User: My starting design is a nanobody against a PadR family transcriptional regulator from Chryseolinea soli.

Target: MKGYIGEFEELVLLTIASLGEDAYGVSIKEDIEKRSDRSISIGALHSTITRLEEKGLIKSWLGEPTQERGGRRKRFFEITHQGKLSLHHIKDLRDELWKLSRTALSLAK

Nanobody: QVQLQESGGGLVQAGGSLRLSCAASGNIFSGSRVGWYRQAPGKEREFVAAIGPIGNADYADSVKGRFTISRDNAKNTVYLQMNSLKPEDTAVYYCASKKGAYWGQGTQVTVSS

Modelled complex:
Amino acid sequence: MKGYIGEFEELVLLTIASLGEDAYGVSIKEDIEKRSDRSISIGALHSTITRLEEKGLIKSWLGEPTQERGGRRKRFFEITHQGKLSLHHIKDLRDELWKLSRTALSLAK
Amino acid sequence: QVQLQESGGGLVQAGGSLRLSCAASGNIFSGSRVGWYRQAPGKEREFVAAIGPIGNADYADSVKGRFTISRDNAKNTVYLQMNSLKPEDTAVYYCASKKGAYWGQGTQVTVSS
């Protein structure tokens, strides 16, 4: 991996970063669907989260027990330093291209 | 160097209500999940409620429906509204942040029957 990630991986990673210590499967899915006005499958999200973990771009931790004794705990995700570096690399490339493209991409009437 | 400060505890009759507050110095709550825990004499500390930075809340089964956790990010404060209090709710209530790296000193809640 040379600091690049796929478009959906980037979206999920940014969403995890934006949610802070509120990022878990349901909250990530809901936030993406609300912001992008699109439906995403839980399977695609799970696969993407797994790939991000494998790449070391996120890590997980267990939340509080919220069910009966021995109840299930939510698995939360947080962005790692490597995850932040990957996002910054992508942003820097895009910022450079947007700057070079300012006139061509202008929507002024 | 007080990092988290609970307040709002006191003596209340069963069926009554109290509102606990947890105020943080600096940006301790920024991006962080904040939890309320309680410990009765002779018992282990137990989870009560927690709320994340965008408002996702979780509750222990024993308080669900009676307690409401909320947060005001602008005031760097988290609240626990406790309704329909029972003698079993008697405990010292603590708030914690940053996955338990920061804890308050606790506030006593006593519910008389």

How does it sit?

Advisor: All structures and binding outcomes here are computed, so experiments could disagree. Numbering is sequential along each chain, not an antibody scheme.

The binder's CDR1 and CDR2 loops gather around a target loop carrying Glu21 and Asp22. Binder Arg33 forms salt bridges with target Asp22 and Glu64, while binder Asp58 pairs with target Lys74. In CDR3, Lys99 lies against target Trp61 and pairs with Glu78.

User: Does I54R enhance binding?

Advisor: Yes, predicted binding improves greatly. In CDR2, Ile54 rests against target Leu19 and Asp22, hydrogen-bonding to the latter through its backbone. Arginine keeps all this and adds hydrogen bonds to target Ser18 and a salt bridge with Asp31. Its long, charged side chain apparently gains enough to offset the target's positive Arg35 nearby. This becomes the current lead.

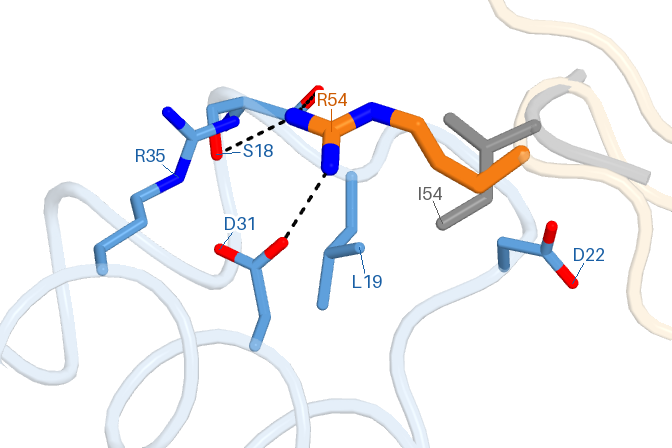
I54R beside target Ser18, Leu19, Asp22, Asp31 and Arg35, with the old side chain gray, the new one orange and target residues blue. Each close-up shows one of several predicted models, with close polar atoms joined by dashes; the description keeps to bonds found in a majority of the models.

User: Which direction does binding move with Y59R+K99R+A101S?

Advisor: Upward, in the prediction. Binder Arg99 keeps lysine's contacts with target Trp61 and Glu78 and also reaches Glu21. Binder position 59 only grazes target Thr66 either way, and 101 has no steady contact. Arg99 is the plausible contributor, though this design cannot separate the changes. All three join the current lead.

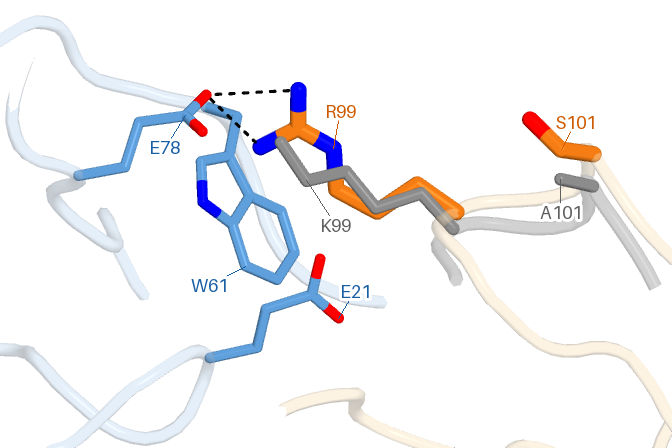
K99R and A101S with target Glu21, Trp61 and Glu78.

User: What happens when the binder carries R33N?

Advisor: Predicted binding deteriorates sharply. In CDR1, Arg33 bridges target Asp22 and Glu64 and leans on Phe76. Short, neutral asparagine probably cannot span those acids, though the variant has no reliable pose to inspect.

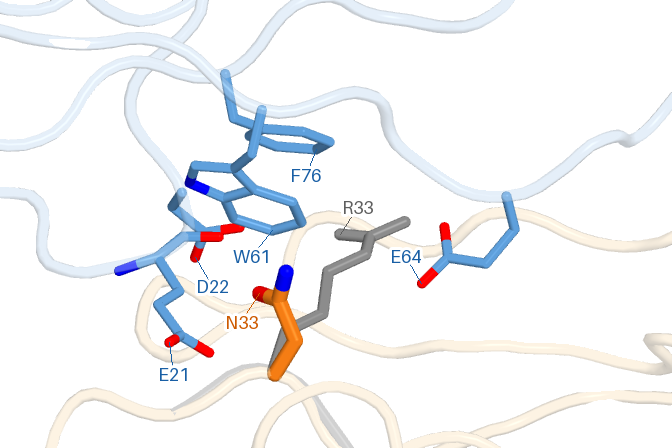
R33N laid onto the earlier pose, with target Glu21, Asp22, Trp61, Glu64 and Phe76.

User: Does R59Q sacrifice binding strength?

Advisor: No, predicted strength is roughly preserved. Both side chains merely brush target Thr66, so the charge seems dispensable. The current lead keeps Arg59.

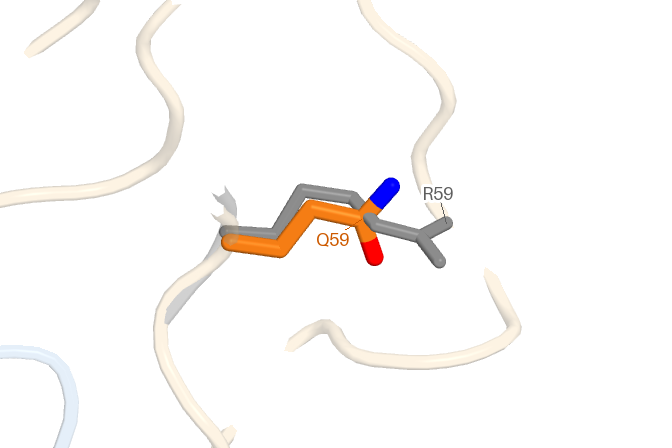
R59Q, with no target residue close enough to draw.

User: Would S32T+P53S+K98R make the binder better?

Advisor: Probably not; it looks far worse in the model. Binder Pro53 fits against target Gly20, Glu21 and Asp22, whereas serine only skims Leu19 and Asp22. Binder Thr32 gains contact with target Glu21, and binder Arg98 just reaches it, but the binder's Arg33 and Ala50 lose their packing against target Glu64. Losing proline's rigid ring may matter, although that change is not isolated.

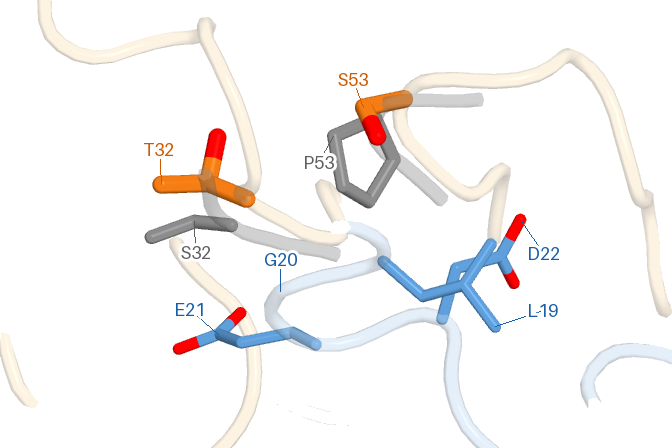
P53S and S32T with target Leu19, Gly20, Glu21 and Asp22.

User: Does G31D+S32D+R59F disrupt association with the target?

Advisor: Yes, modelled association is badly disrupted. Binder position 31 loses its backbone hydrogen bond with target Glu21, and the new Asp32 puts a negative charge beside that same acid. Binder Arg33 also loses its salt bridge to target Glu64, while binder Phe59 stays peripheral. Repulsion between CDR1 and the acidic loop is a reasonable guess.

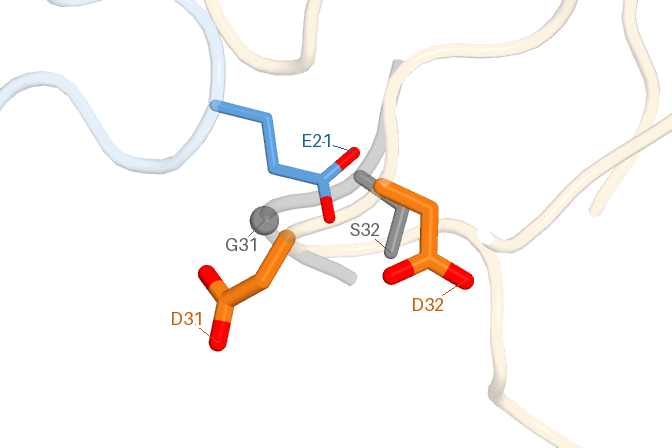
G31D and S32D with target Glu21.

User: Does G31N+S32Y+R99L enhance binding?

Advisor: No, it reduces predicted binding. Binder Asn31 keeps the backbone bond to target Glu21, and the new Tyr32 rests against that residue. However, leucine at 99 gives up arginine's contacts with target Glu21, Trp61 and Glu78, and binder Arg54 loses a hydrogen bond to target Ser18. These losses seem to outweigh the added packing.

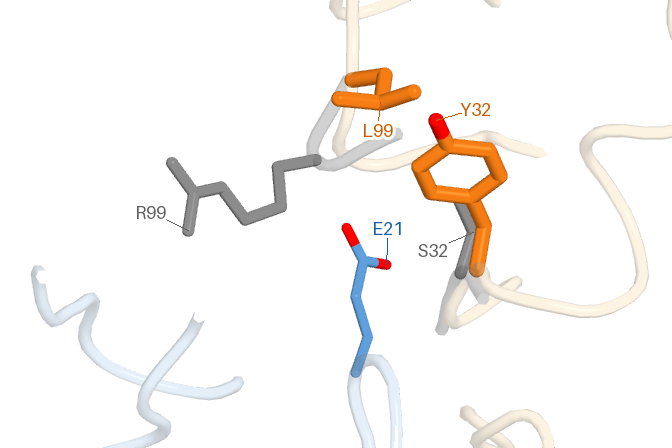
R99L and S32Y with target Glu21, the old binder laid onto the new pose.

User: Which way does binding move with G55E?

Advisor: Downward, as computed. The backbone hydrogen bond to target Asp22 survives, though binder Arg33 no longer nestles against target Glu64. The contacts offer no clear explanation; glycine's flexibility may suit this loop, or another acid may be unwelcome here.

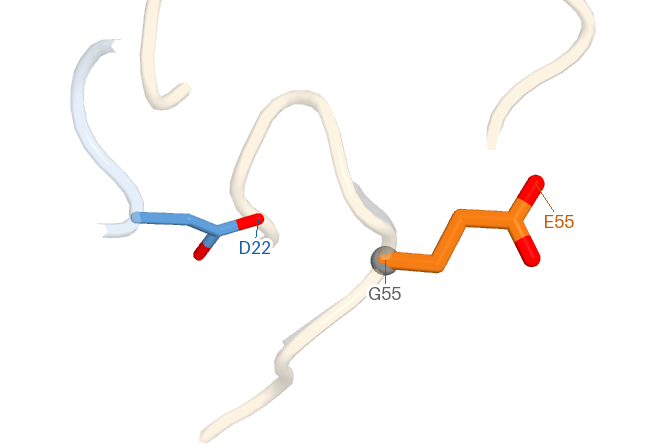
G55E with target Asp22.

User: What happens to binding with P53L+D58G+R99Q?

Advisor: It is predicted to deteriorate severely, and no dependable pose emerges. The changes remove the proline that fits the target's acidic loop and the charges that pair with target Lys74 and Glu78. Any of these could contribute.

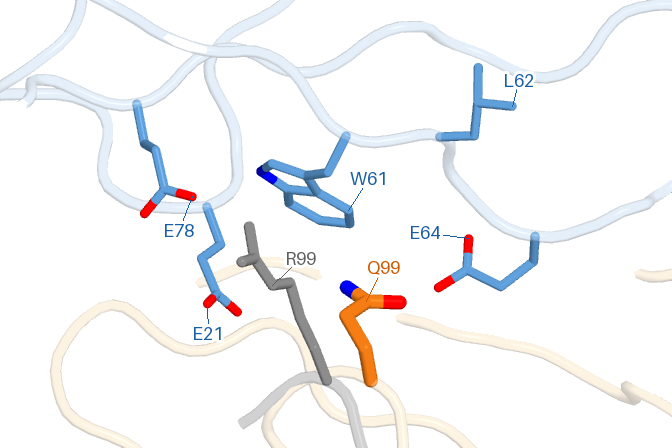
R99Q laid onto the earlier pose, with target Glu21, Trp61, Leu62, Glu64 and Glu78.

User: Does R33Y+A50L+N56R sacrifice strength?

Advisor: Yes, a great deal of predicted strength is lost. In the current lead, Arg33 pairs with target acids, Ala50 touches target Glu64, and Asn56 hydrogen-bonds to target Asp22 beside Tyr24. Lost charge at 33 and crowding at 50 and 56 are plausible causes, but the variant's placement is too uncertain to tell.

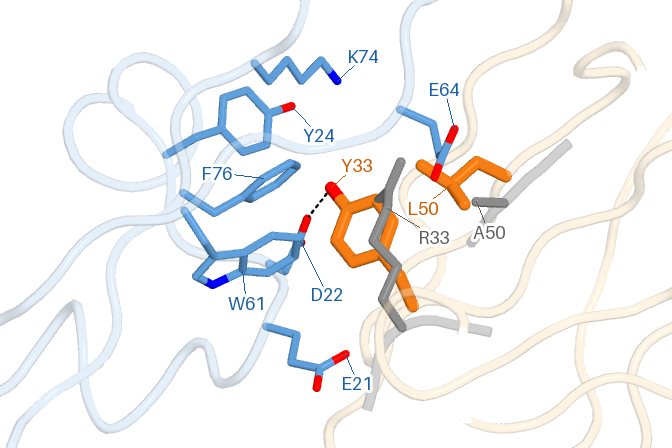
R33Y and A50L with target residues including Asp22, Tyr24, Glu64 and Phe76.

User: Would R59E make the binder better?

Advisor: Probably not; predicted binding looks unchanged. Glutamate, like arginine, hardly meets target Thr66, which may be why even reversing the charge matters little.

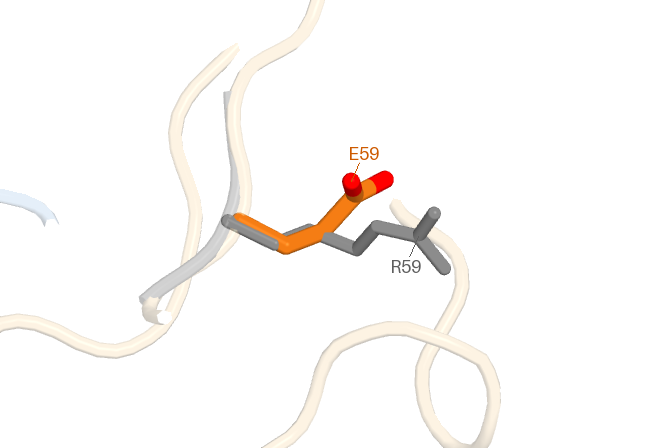
R59E, with no target residue within drawing range.

User: Does R54V disrupt association?

Advisor: Yes, computed association weakens. Valine keeps the contacts with target Leu19 and Asp22 but loses Ser18 and Asp31, much like the starting isoleucine. New hydrogen bonds elsewhere, including binder Tyr37 to target Glu64, do not make up the difference. This site appears to reward arginine's reach and polar tip.

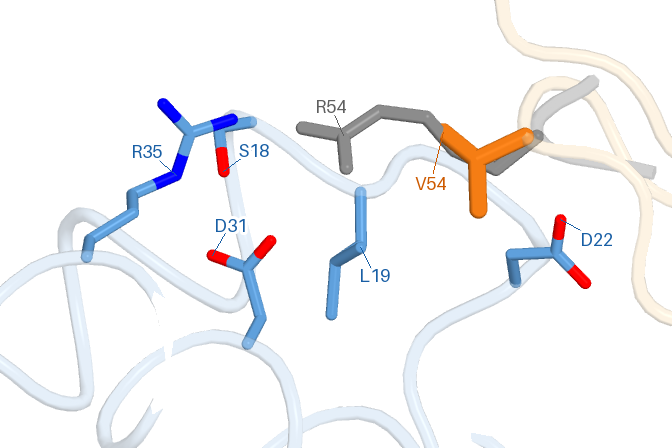
R54V with target Ser18, Leu19, Asp22, Asp31 and Arg35.

User: Does R59S enhance binding?

Advisor: No, predicted binding is essentially unaltered. Small serine has the same glancing contact with target Thr66, suggesting that length matters little here. The current lead stays.

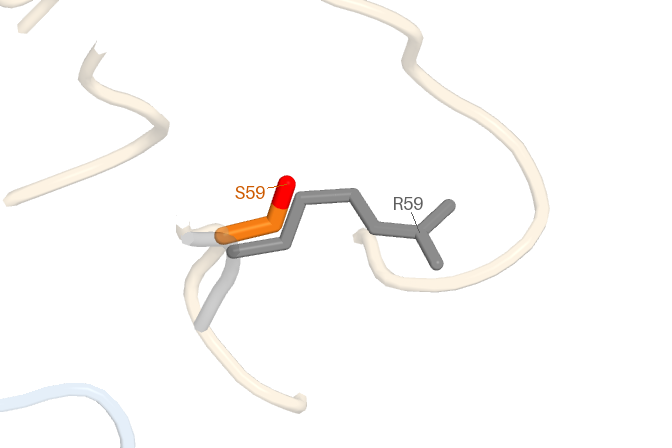
R59S, with no target residue near enough to show.

User: Which direction does binding move with R99K?

Advisor: Downward, in the model. Lysine retains target Trp61 and the Glu78 salt bridge but loses contact with Glu21. This reversal isolates position 99 and supports crediting it in the earlier gain. Since both residues are positive, arginine's longer reach and broad, flat end probably make the difference.

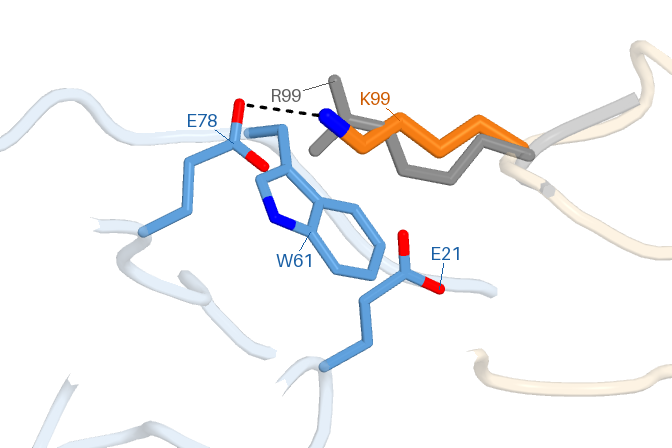
R99K with target Glu21, Trp61 and Glu78.

User: What happens when the binder carries S32Y+D58E+R99A?

Advisor: Expected binding falls steeply, and the pose shifts. Binder position 99 trades target Glu21, Trp61 and Glu78 for Phe76 and a backbone bond with Glu64. Binder Glu58 still pairs with target Lys74 and gains a hydrogen bond to Thr66, but approaches the negative Glu68. Binder Tyr32 only grazes target Glu21, and binder Arg33 loses its bridge to target Glu64. The rearrangement seems a poor exchange, though no single change can be blamed.

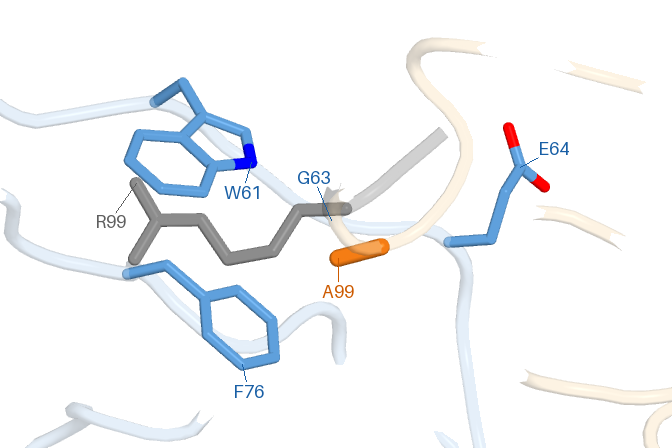
R99A with target Trp61, Gly63, Glu64 and Phe76, the old binder laid onto the new pose.

User: Does R33F+N56Y+R99I sacrifice strength?

Advisor: Yes, predicted strength drops heavily, with no trustworthy pose. Hydrophobic residues cannot replace the arginines' salt bridges to target Asp22, Glu64 and Glu78, and tyrosine may be too bulky to reproduce binder Asn56's hydrogen bond to target Asp22.

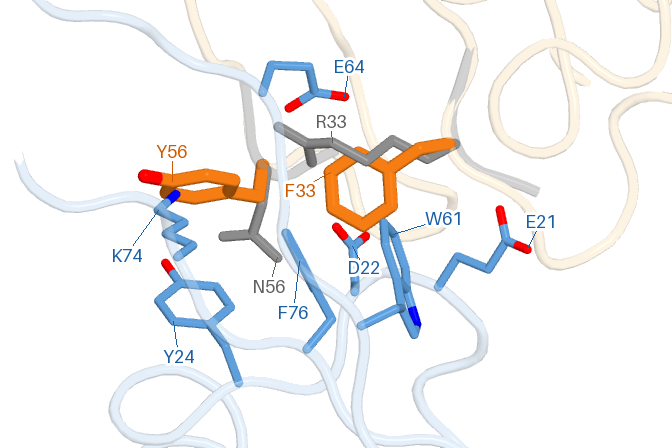
R33F and N56Y laid onto the earlier pose, with target residues including Asp22, Tyr24, Glu64 and Phe76.

User: Would G52Y make the binder better?

Advisor: Probably not; the prediction is far worse. Binder Gly52 makes only slight contact with target Asp22, yet adjoins the closely fitted Pro53. A large ring may crowd the interface or distort CDR2, but without a settled pose this remains an inference.

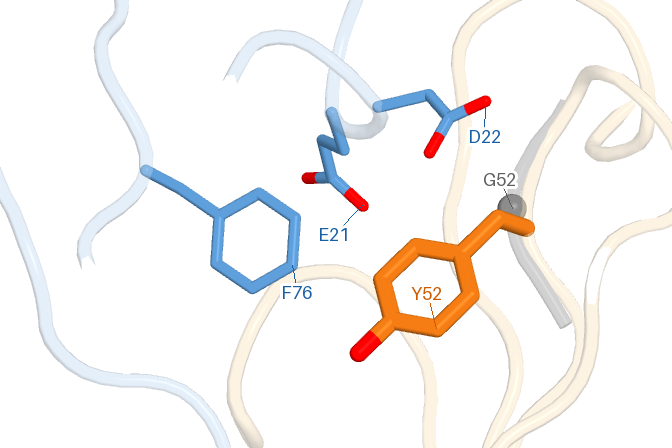
G52Y with target Glu21, Asp22 and Phe76.

User: Which design comes out best overall?

Advisor: The one carrying I54R+Y59R+K99R+A101S. It is predicted to bind far better than the start, with moderate confidence in its interface.

Its sequence: QVQLQESGGGLVQAGGSLRLSCAASGNIFSGSRVGWYRQAPGKEREFVAAIGPRGNADRADSVKGRFTISRDNAKNTVYLQMNSLKPEDTAVYYCASKRGSYWGQGTQVTVSS

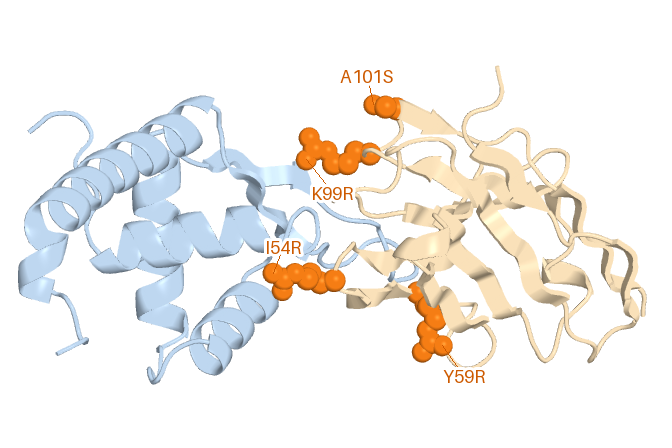
The whole final complex, target pale blue and binder pale orange, with side chains that differ from the start as orange spheres.

User: What does this target want from a binder?

Advisor: The predictions favor long, positive side chains placed to meet its acids. Binder Arg33 spans target Asp22 and Glu64, binder Arg54 reaches target Ser18 and Asp31, and binder Arg99 engages target Glu21, Trp61 and Glu78. Single changes support each, and at 99 even lysine falls short.

They also favor keeping the binder's Gly52 and Gly55. Its Gly31, Ala50, Pro53, Asn56 and Asp58 supply backbone bonding, close fit or polar partners, though they are only changed in combinations. Position 59 accepts positive, negative or neutral polar residues. The models argue against shortening or neutralizing the three interface arginines, adding bulk at 52, and placing acids near the target's Glu21 and Asp22.